Engineer: The target is the ribosomal silencing factor RsfS from Chloroflexota: MHTCAGPWQRPTRAGARACTRRTDLDTTERARRIADILTDKLAEDIMVLDLRGTTIVADYFVICSGTSERQLKALVDALMEQMDAEKMPALRVEGSPESGWILVDFGGVIVHIFSPERRAYYRLEQLWSGAKVVVRIA

The starting binder is a nanobody: EVQLVESGGGVVQPGGSLRLSCAASGFTDDASIMAWYRQAAGIERELIASILSSGSAFYVDSVKGRFTISRDNSENTMYLQMNSLRAEDTGLYYCARLNPRRPDNHYWGQGTLVTVSS

Computed backbone of the complex, before any changes:
């Protein structure tokens, strides 16, 4: 249950006012913001996959590449900092720049940051036969 | 202890068939992707087919129509039926269990060799 309740929808009901937290409203908007941050930080080959209706793993994957361990770390740090400042903090981070695959979980949106070698090795984006590519930035 | 064991490889003539199996054990997680990768000499492993727990499958173009991936969730086993084999299908075939929510939780078998001699 959300901490902000919203009987603002029905004026004839007795009830507390509610607000809707941004983190609960729209995974599409979250995915879009994440893609913008990655673009601003010069991530390569950004791809946003819409998984809704194909799996319960997530609503969206955001997949991108960084050309060095330093860039992979910089992408993760920028994403974590900026999303936290917008009240959409990551739930968890897995992997490492040294491994070439970092996962940042924002609930319904999962971000995969790869070295180019690890991205080609796993071909994660090709595993979802029903997914729609809604953004592709080279 | 987590383990994937492939079997069913062998030597076959062009146009022949083989059925590969991958028995998985020690896993506690049911929400996984199972996949077959192929490694030809001098090349890094390439994805050839994958299957979701729902049974939905993906195939790369070079095997589509010739290979069929399937899984038996009750026996925790995945299969690859390979028909109309060609010389270029020769390679080491790896079973993989992938978790798209945990990059460090990817598991590989030891591989089973398929040789298509022309």
């Amino acid at each position: 249950m959300h901490t902000c309740a919203g009987p603002w929808q029905r004026p004839t009901r007795a009830g507390a006012r509610a607000c809707t937290r941004r983190t609960d409203l729209d995974t599409t908007e979250r995915a879009r913001r994440i893609a913008d941050i990655l673009t601003d930080k010069l991530a390569e080959d950004i791809m946003v996959l819409d998984l809704r209706g194909t799996t319960i793993v997530a609503d969206y994957f955001v997949i991108c590449s960084g050309t060095s361990e330093r860039q992979l770390k910089a992408l993760v740090d920028a994403l974590m900092e900026q999303m936290d400042a917008e009240k959409m903090p990551a739930l968890r981070v897995e992997g490492s720049p040294e491994s070439g695959w970092i996962l940042v979980d924002f609930g319904g949106v999962i971000v995969h940051i790869f070295s180019p070698e690890r991205r080609a090795y796993y071909r994660l984006e090709q595993l979802w036969s029903g997914a729609k590519v809604v953004v592709r930035i080279a | 202890e987590v383990q994937l064991v492939e079997s069913g490889g062998g030597v076959v003539q062009p146009g022949g068939s083989l059925r590969l199996s991958c028995a998985a054990s020690g896993f506690t997680d049911d929400a996984s992707i199972m996949a077959w990768y192929r490694q030809a000499a001098g090349i890094e492993r390439e994805l050839i087919a994958s299957i979701l727990s729902s049974g939905s499958a993906f195939y790369v173009d070079s095997v589509k129509g010739r290979f069929t991936i399937s899984r038996d969730n009750s026996e925790n086993t995945m299969y690859l039926q390979m028909n109309s084999l060609r010389a270029e299908d020769t390679g080491l075939y790896y079973c993989a269990r992938l978790n798209p929510r945990r990059p460090d939780n990817h598991y590989w078998g030891q591989g089973t060799l398929v040789t298509v001699s022309s």

Where do they meet?

Analyst: The site includes a hydrophobic surface, with target Val57, Phe61, Trp101, Leu127 and Trp128, and charged residues such as target Arg92, Glu94 and Arg118. All three binder CDR loops and part of the framework touch it. Numbering is sequential along each chain, with no antibody scheme. All structures and binding effects here are computed predictions, not experimental findings.

Engineer: Binder Ser56, in CDR2, hydrogen-bonds to target Ser129. Would serine 56 to methionine hurt the binder's grip?

Analyst: Yes, it is predicted to weaken binding greatly, leaving no reliable pose. Trading a small hydroxyl-bearing side chain for a long nonpolar one may be the cause. The starting design remains the baseline.

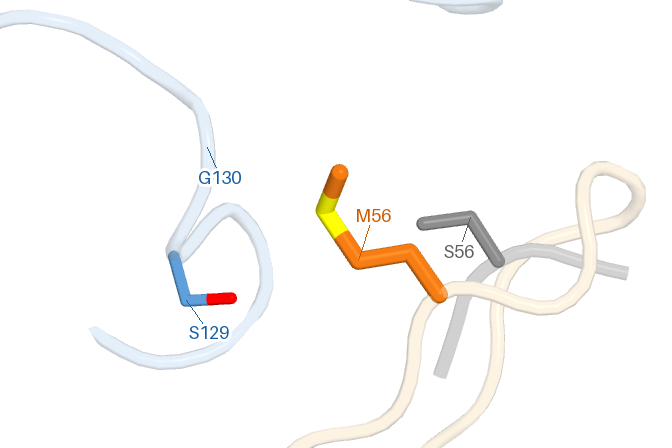
Serine 56 to methionine near target Ser129 and Gly130, with the old side chain gray, the new one orange and target residues blue. These views use one predicted model apiece and draw its polar contacts as dashes; only those that persist from model to model count as bonds in the text.

Engineer: In CDR3, binder Pro103 rests against target Glu94, Trp101 and Leu103, while binder His106 grazes target Tyr122. Is proline 103 to leucine with histidine 106 to aspartate deleterious?

Analyst: Yes, severely so in the prediction, and the baseline stays. The candidate cannot be placed with confidence. Lost loop rigidity or the added negative charge could be responsible.

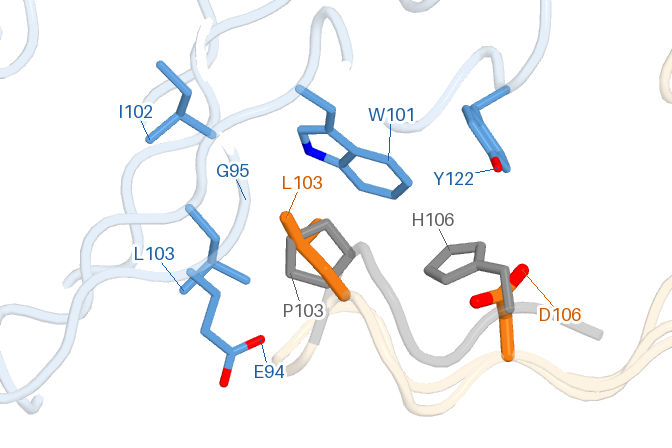
Proline 103 to leucine and histidine 106 to aspartate, with target Glu94, Trp101, Leu103 and Tyr122.

Engineer: Binder Ser50, in CDR2, brushes target Leu127. Binder Arg101, in CDR3, contacts target Val57 and Ile110, hydrogen-bonds to Val57's backbone, and salt-bridges to target Asp105. What's serine 50 to valine plus arginine 101 to asparagine likely to do to binding?

Analyst: It is expected to diminish it sharply, so both are dropped. No dependable pose emerges. Asparagine may be too short and polar to replace arginine's packing, though the valine could also contribute.

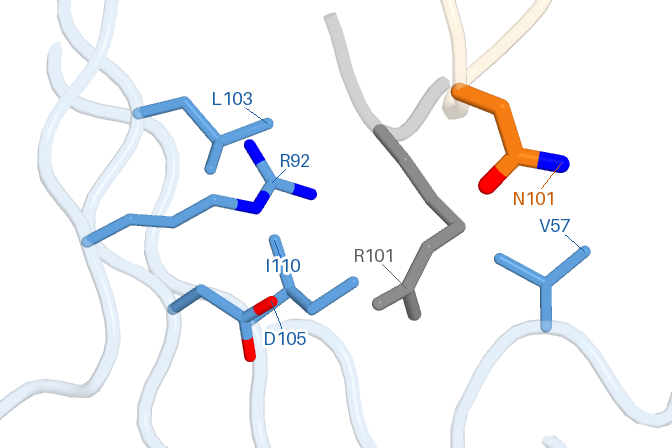
Arginine 101 to asparagine, overlaid on the earlier pose, with target Val57, Arg92, Asp105 and Ile110.

Engineer: Binder Ile33, in CDR1, lies against target Leu127 and Trp128. Would isoleucine 33 to tryptophan loosen the hold?

Analyst: No, predicted binding improves greatly, and this becomes the baseline. The tryptophan meets target Trp101, Leu124 and Leu127, suggesting that its broad ring spans more of the hydrophobic surface. Binder Ser50 now presses on target Leu127, while binder Trp108 loses target Tyr121.

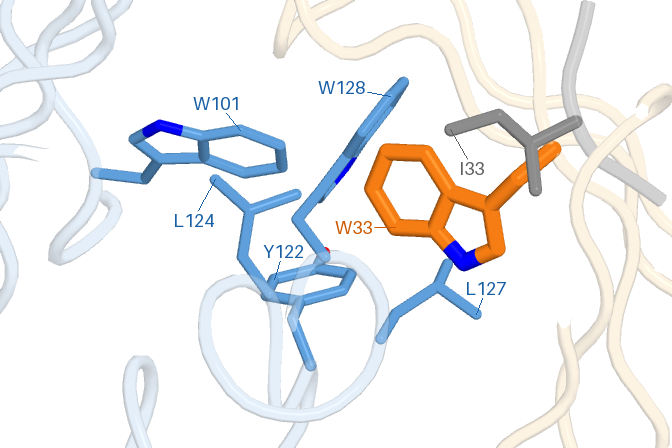
Isoleucine 33 to tryptophan, with target Trp101, Leu124, Leu127 and Trp128.

Engineer: With that ring on target Trp101, Leu124 and Leu127, is tryptophan 33 to leucine deleterious?

Analyst: Yes, the modelled loss is large, with no trustworthy pose. Both leucine and isoleucine trail tryptophan, so hydrophobicity alone seems insufficient here. Binder Trp33 stays.

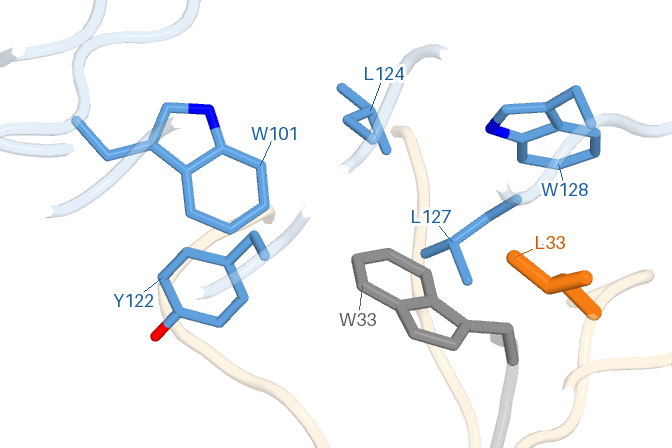
Tryptophan 33 to leucine, with target Trp101, Leu124 and Leu127.

Engineer: Binder Ile51, in CDR2, just reaches target Leu127, and binder Pro100, in CDR3, sits against target Val57, Phe61 and Trp128. What's isoleucine 51 to leucine with proline 100 to leucine likely to do?

Analyst: It is predicted to diminish binding, so neither is kept. Binder Leu100 retains those partners and adds target Leu124, but binder Leu51 has no stable contact and binder Phe58 loses its packing on target Leu127. Altered loop shapes may outweigh the added contact.

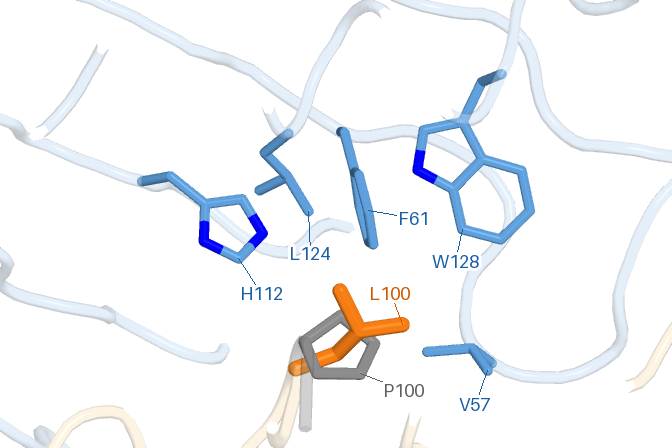
Proline 100 to leucine, with target Val57, Phe61, Leu124 and Trp128.

Engineer: Binder Arg101 still touches target Val57, Arg92, Asp105 and Ile110, and binder Pro103 meets target Glu94, Trp101 and Leu103. Would arginine 101 to tyrosine with proline 103 to tryptophan hurt the grip?

Analyst: Yes, binding is expected to be far weaker, and the baseline holds. The candidate has no convincing placement, perhaps because two bulky rings crowd this part of CDR3.

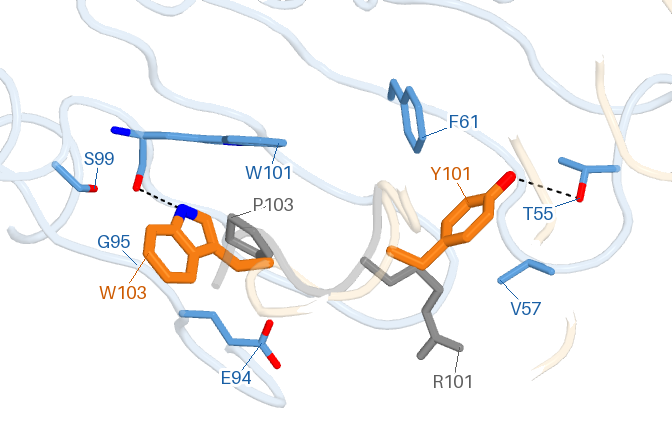
Arginine 101 to tyrosine and proline 103 to tryptophan, with target Val57, Phe61, Glu94 and Trp101.

Engineer: Binder Ala57, in CDR2, has no consistent target contact. Is alanine 57 to threonine deleterious?

Analyst: No, it is predicted to be about neutral. Threonine only skims target Leu127, probably too lightly to matter. The baseline keeps alanine.

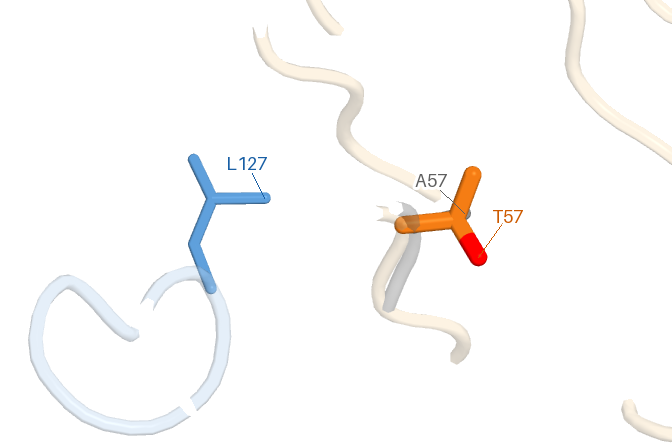
Alanine 57 to threonine, with target Leu127.

Engineer: Binder Leu52, in CDR2, leans on target Leu127 and Trp128, and binder Pro100 on target Val57, Phe61 and Trp128. What's the likely effect of leucine 52 to phenylalanine plus proline 100 to glutamine?

Analyst: Binding is predicted to be much weaker, with no reliable pose, so neither carries forward. Flexible, polar glutamine may suit that hydrophobic patch poorly, or phenylalanine may be too bulky.

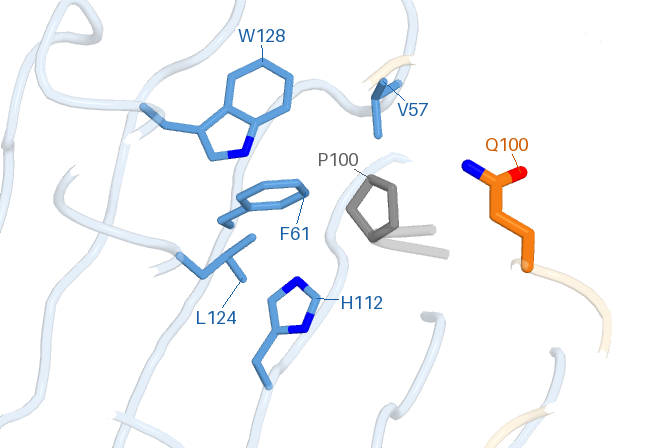
Proline 100 to glutamine, overlaid on the earlier pose, with target Val57, Phe61 and Trp128.

Engineer: Binder Asp104, in CDR3, grazes target Gly95. Would aspartate 104 to asparagine weaken the hold?

Analyst: No, predicted binding holds about steady. Asparagine makes the same faint contact, which suggests the charge matters little. The baseline is unchanged.

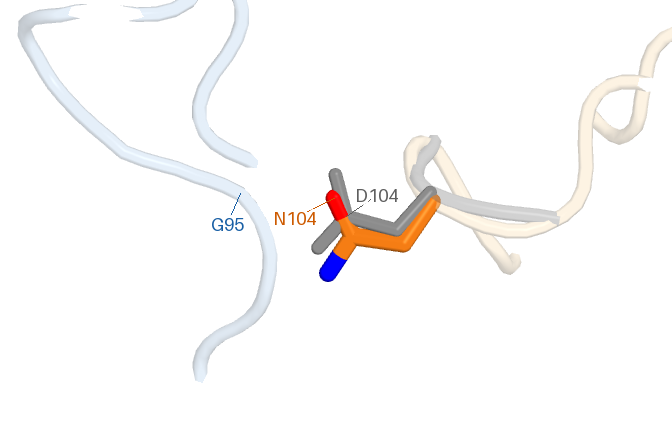
Aspartate 104 to asparagine, with target Gly95.

Engineer: Binder Ser54, in CDR2, makes no lasting contact. Binder Arg101 touches target Val57 and Ile110 and pairs with target Asp105, but lies near the positive target Arg92. Is serine 54 to aspartate with arginine 101 to methionine deleterious?

Analyst: No, it is predicted to be advantageous, and both join the baseline. Binder Met101 keeps the packing and a backbone hydrogen bond to target Arg92, and adds target Phe61. Binder Trp33 gains target Tyr122, while binder Asp54 has no regular partner. Better nonpolar packing and less repulsion may outweigh the lost salt bridge, but neither mutation is isolated.

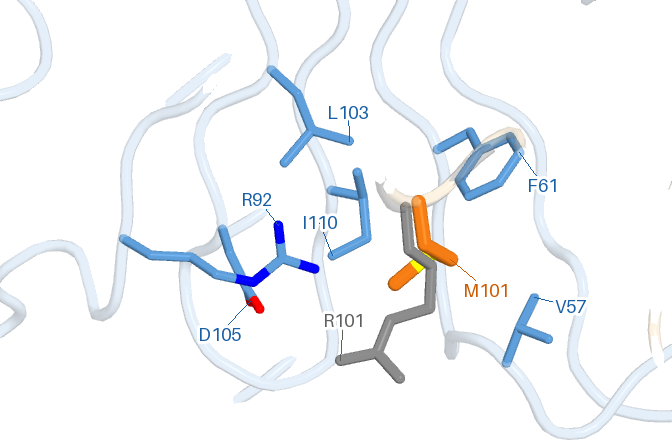
Arginine 101 to methionine, with target Val57, Phe61, Arg92, Asp105 and Ile110.

Engineer: Binder Asp54 has no stable contact, whereas binder His106 now touches target Trp101 and Tyr122, hydrogen-bonding to the latter. What's aspartate 54 to asparagine with histidine 106 to methionine likely to do?

Analyst: It is expected to diminish binding greatly, so the baseline stands. Binder Met106 keeps only the packing on target Tyr122, and binder Asn54 brushes target Thr54. The pose shifts: binder Leu98 gains target Trp101, but binder Trp33, Leu52 and Phe58 each lose packing. The histidine's hydrogen bond may help position the binder, though the lost charge could matter too.

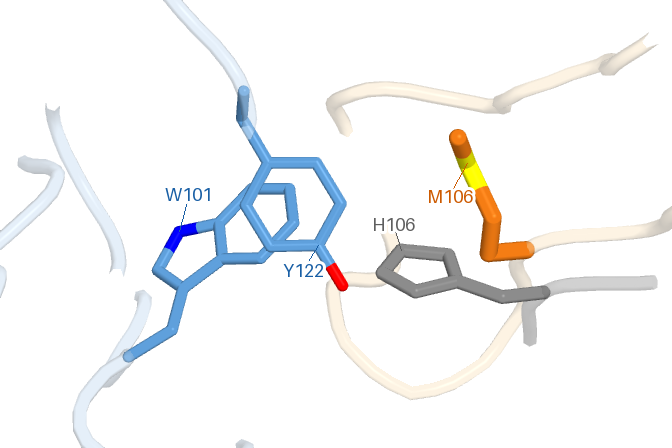
Histidine 106 to methionine, with target Trp101 and Tyr122.

Engineer: Binder Pro100 rests on target Phe61 and Trp128, and binder Pro103 on target Glu94, Trp101 and Leu103. Would proline 100 to lysine with proline 103 to threonine hurt the grip?

Analyst: Yes, computed binding falls steeply, with no credible pose, and both prolines stay. Replacing them may loosen CDR3 while putting polar groups against hydrophobic surface.

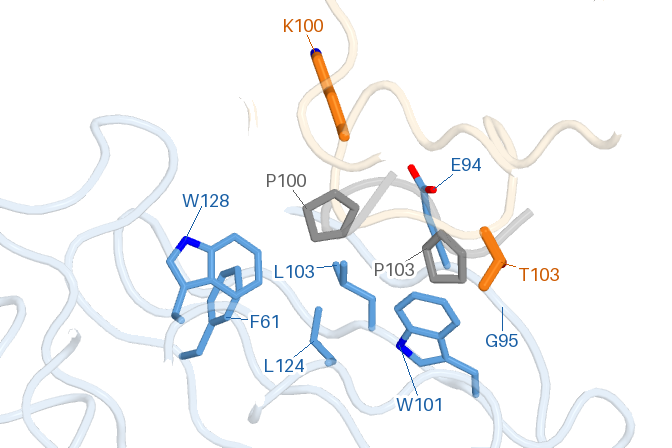
Proline 100 to lysine and proline 103 to threonine, overlaid on the earlier pose, with target Phe61, Glu94, Trp101 and Trp128.

Engineer: Binder Phe58, in CDR2, lies along target Arg123 and Gln126. Is phenylalanine 58 to tyrosine deleterious?

Analyst: No, it is roughly neutral in the prediction, and phenylalanine stays. Tyrosine keeps both contacts and adds a hydrogen bond to target Arg123, which may only repay the cost of displacing water.

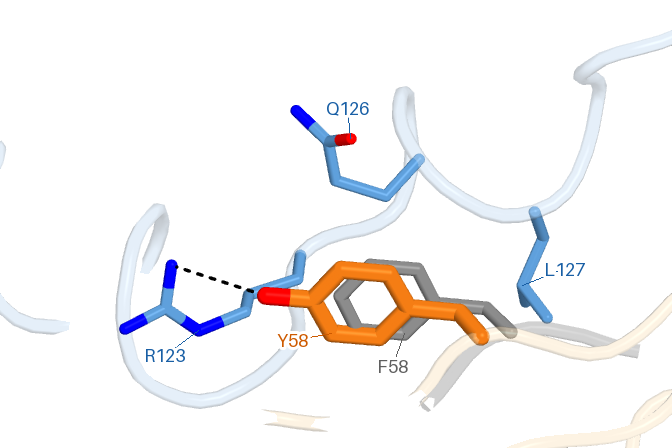
Phenylalanine 58 to tyrosine, with target Arg123, Gln126 and Leu127.

Engineer: Binder Leu52 contacts target Leu127 and Trp128, and binder Leu98, in CDR3, contacts target Tyr122. What's leucine 52 to asparagine with leucine 98 to phenylalanine likely to do?

Analyst: It is predicted to enhance binding, and this candidate becomes the baseline. Both residues keep their partners, and binder Asn52 adds a hydrogen bond to the backbone of target Leu127. That bond, aromatic packing by binder Phe98, or both could explain the predicted gain.

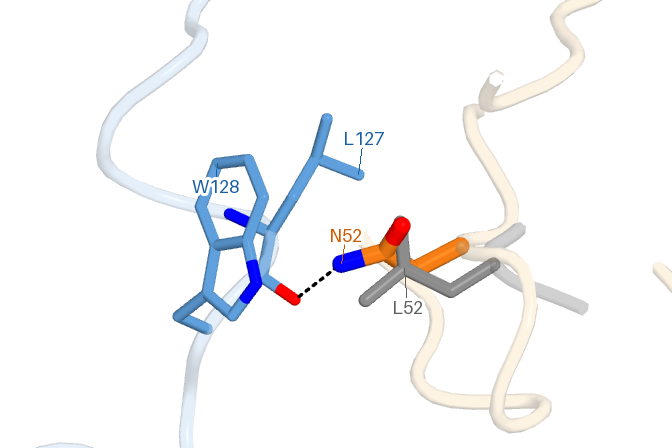
Leucine 52 to asparagine, with target Leu127 and Trp128.

Engineer: Binder Ser56 now only skims target Leu127 and Ser129, as binder Asp104 does target Gly95. Would serine 56 to glycine with aspartate 104 to serine hurt the grip?

Analyst: Yes, predicted binding is far weaker, so both are dropped. Binder Gly56 grazes target Leu127, binder Ser104 grazes target Glu94, and binder Met101 loses target Phe61. These small contact changes do not readily explain so large a loss.

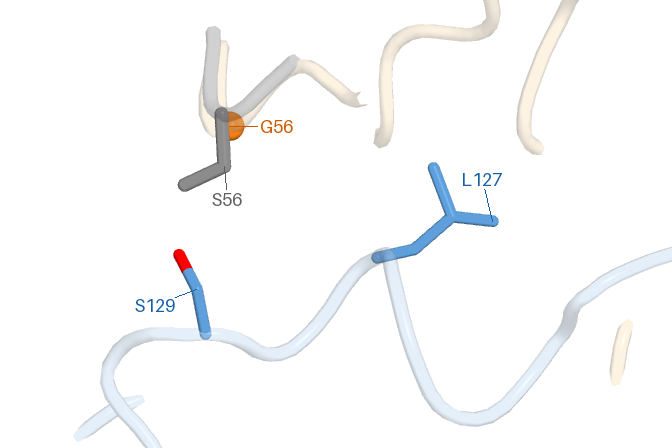
Serine 56 to glycine, with target Leu127 and Ser129.

Engineer: Binder Arg102, in CDR3, salt-bridges to target Glu94 near target Arg92. Binder Pro103 covers target Glu94, Trp101 and Leu103. Is arginine 102 to proline with proline 103 to asparagine deleterious?

Analyst: Yes, it is modelled as strongly deleterious, and the baseline remains. Binder Pro102 takes over the old proline's partners, and binder Asn103 hydrogen-bonds to the backbone of target Gly95. However, the salt bridge disappears and binder Trp33 loses target Trp101, Tyr122 and Leu124, which probably costs more than the new contacts provide.

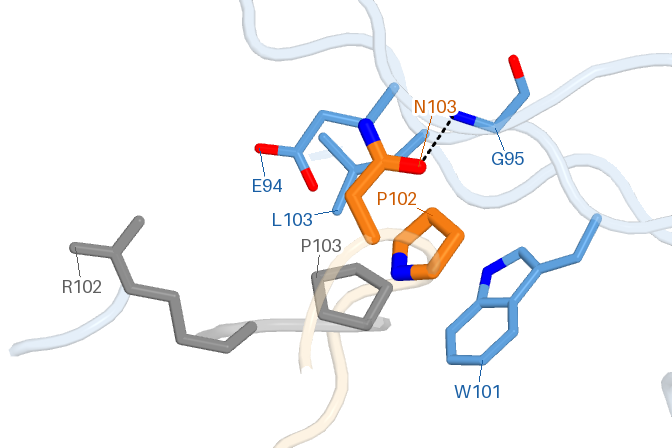
Arginine 102 to proline and proline 103 to asparagine, with the old binder overlaid on the new pose beside target Glu94, Gly95, Trp101 and Leu103.

Engineer: Binder Asn52 touches target Trp128 and bonds to the backbone of target Leu127, while binder Phe58 meets target Arg123 and Gln126. What's asparagine 52 to aspartate with phenylalanine 58 to arginine likely to do?

Analyst: Modelled binding diminishes sharply, with no dependable pose, so neither is kept. Aspartate lacks asparagine's hydrogen-bond donor, and the new arginine may repel target Arg123. Either could be responsible.

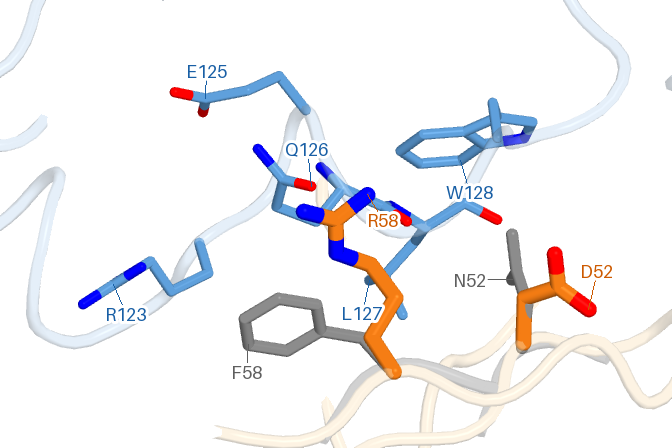
Asparagine 52 to aspartate and phenylalanine 58 to arginine, overlaid on the earlier pose, with target Arg123, Gln126, Leu127 and Trp128.

Engineer: Which design is best overall?

Analyst: The one combining isoleucine 33 to tryptophan, leucine 52 to asparagine, serine 54 to aspartate, leucine 98 to phenylalanine and arginine 101 to methionine. It is predicted to bind far better than the start, with a confidently modelled interface: EVQLVESGGGVVQPGGSLRLSCAASGFTDDASWMAWYRQAAGIERELIASINSDGSAFYVDSVKGRFTISRDNSENTMYLQMNSLRAEDTGLYYCARFNPMRPDNHYWGQGTLVTVSS

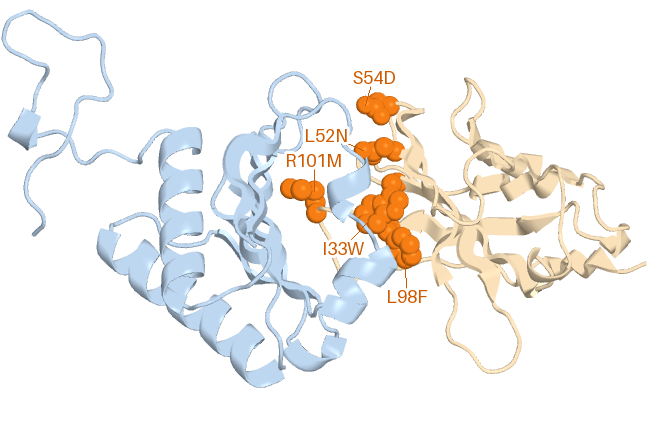
The whole final complex, with the target pale blue, the binder pale orange and side chains that differ from the start as orange spheres.

Engineer: What does this target want from a binder?

Analyst: The predictions most clearly favor a large aromatic at binder position 33, where tryptophan spans target Trp101, Tyr122, Leu124 and Leu127. With support only from paired mutations, they also favor a flexible nonpolar chain at binder 101 against target Val57, Phe61 and Ile110, a neutral amide at binder 52 for the backbone of target Leu127, and an aromatic at binder 98 beside target Tyr122.

They favor keeping binder Pro100 and Pro103 on the hydrophobic surface, binder Arg102 paired with target Glu94, and binder His106 bonded to target Tyr122. Binder 58 accepts phenylalanine or tyrosine. In the binder's unchanged framework, Tyr37 and Trp108 meet target Tyr121, Glu44 pairs with target Arg118, and Leu47 rests on target Arg123.

The predictions argue against shrinking binder Trp33 or putting methionine at binder 56, and against combinations that replace the CDR3 prolines or put charges at binder 52 and 58. Even lightly contacting positions, such as binder 56 and 104, can be costly to change together.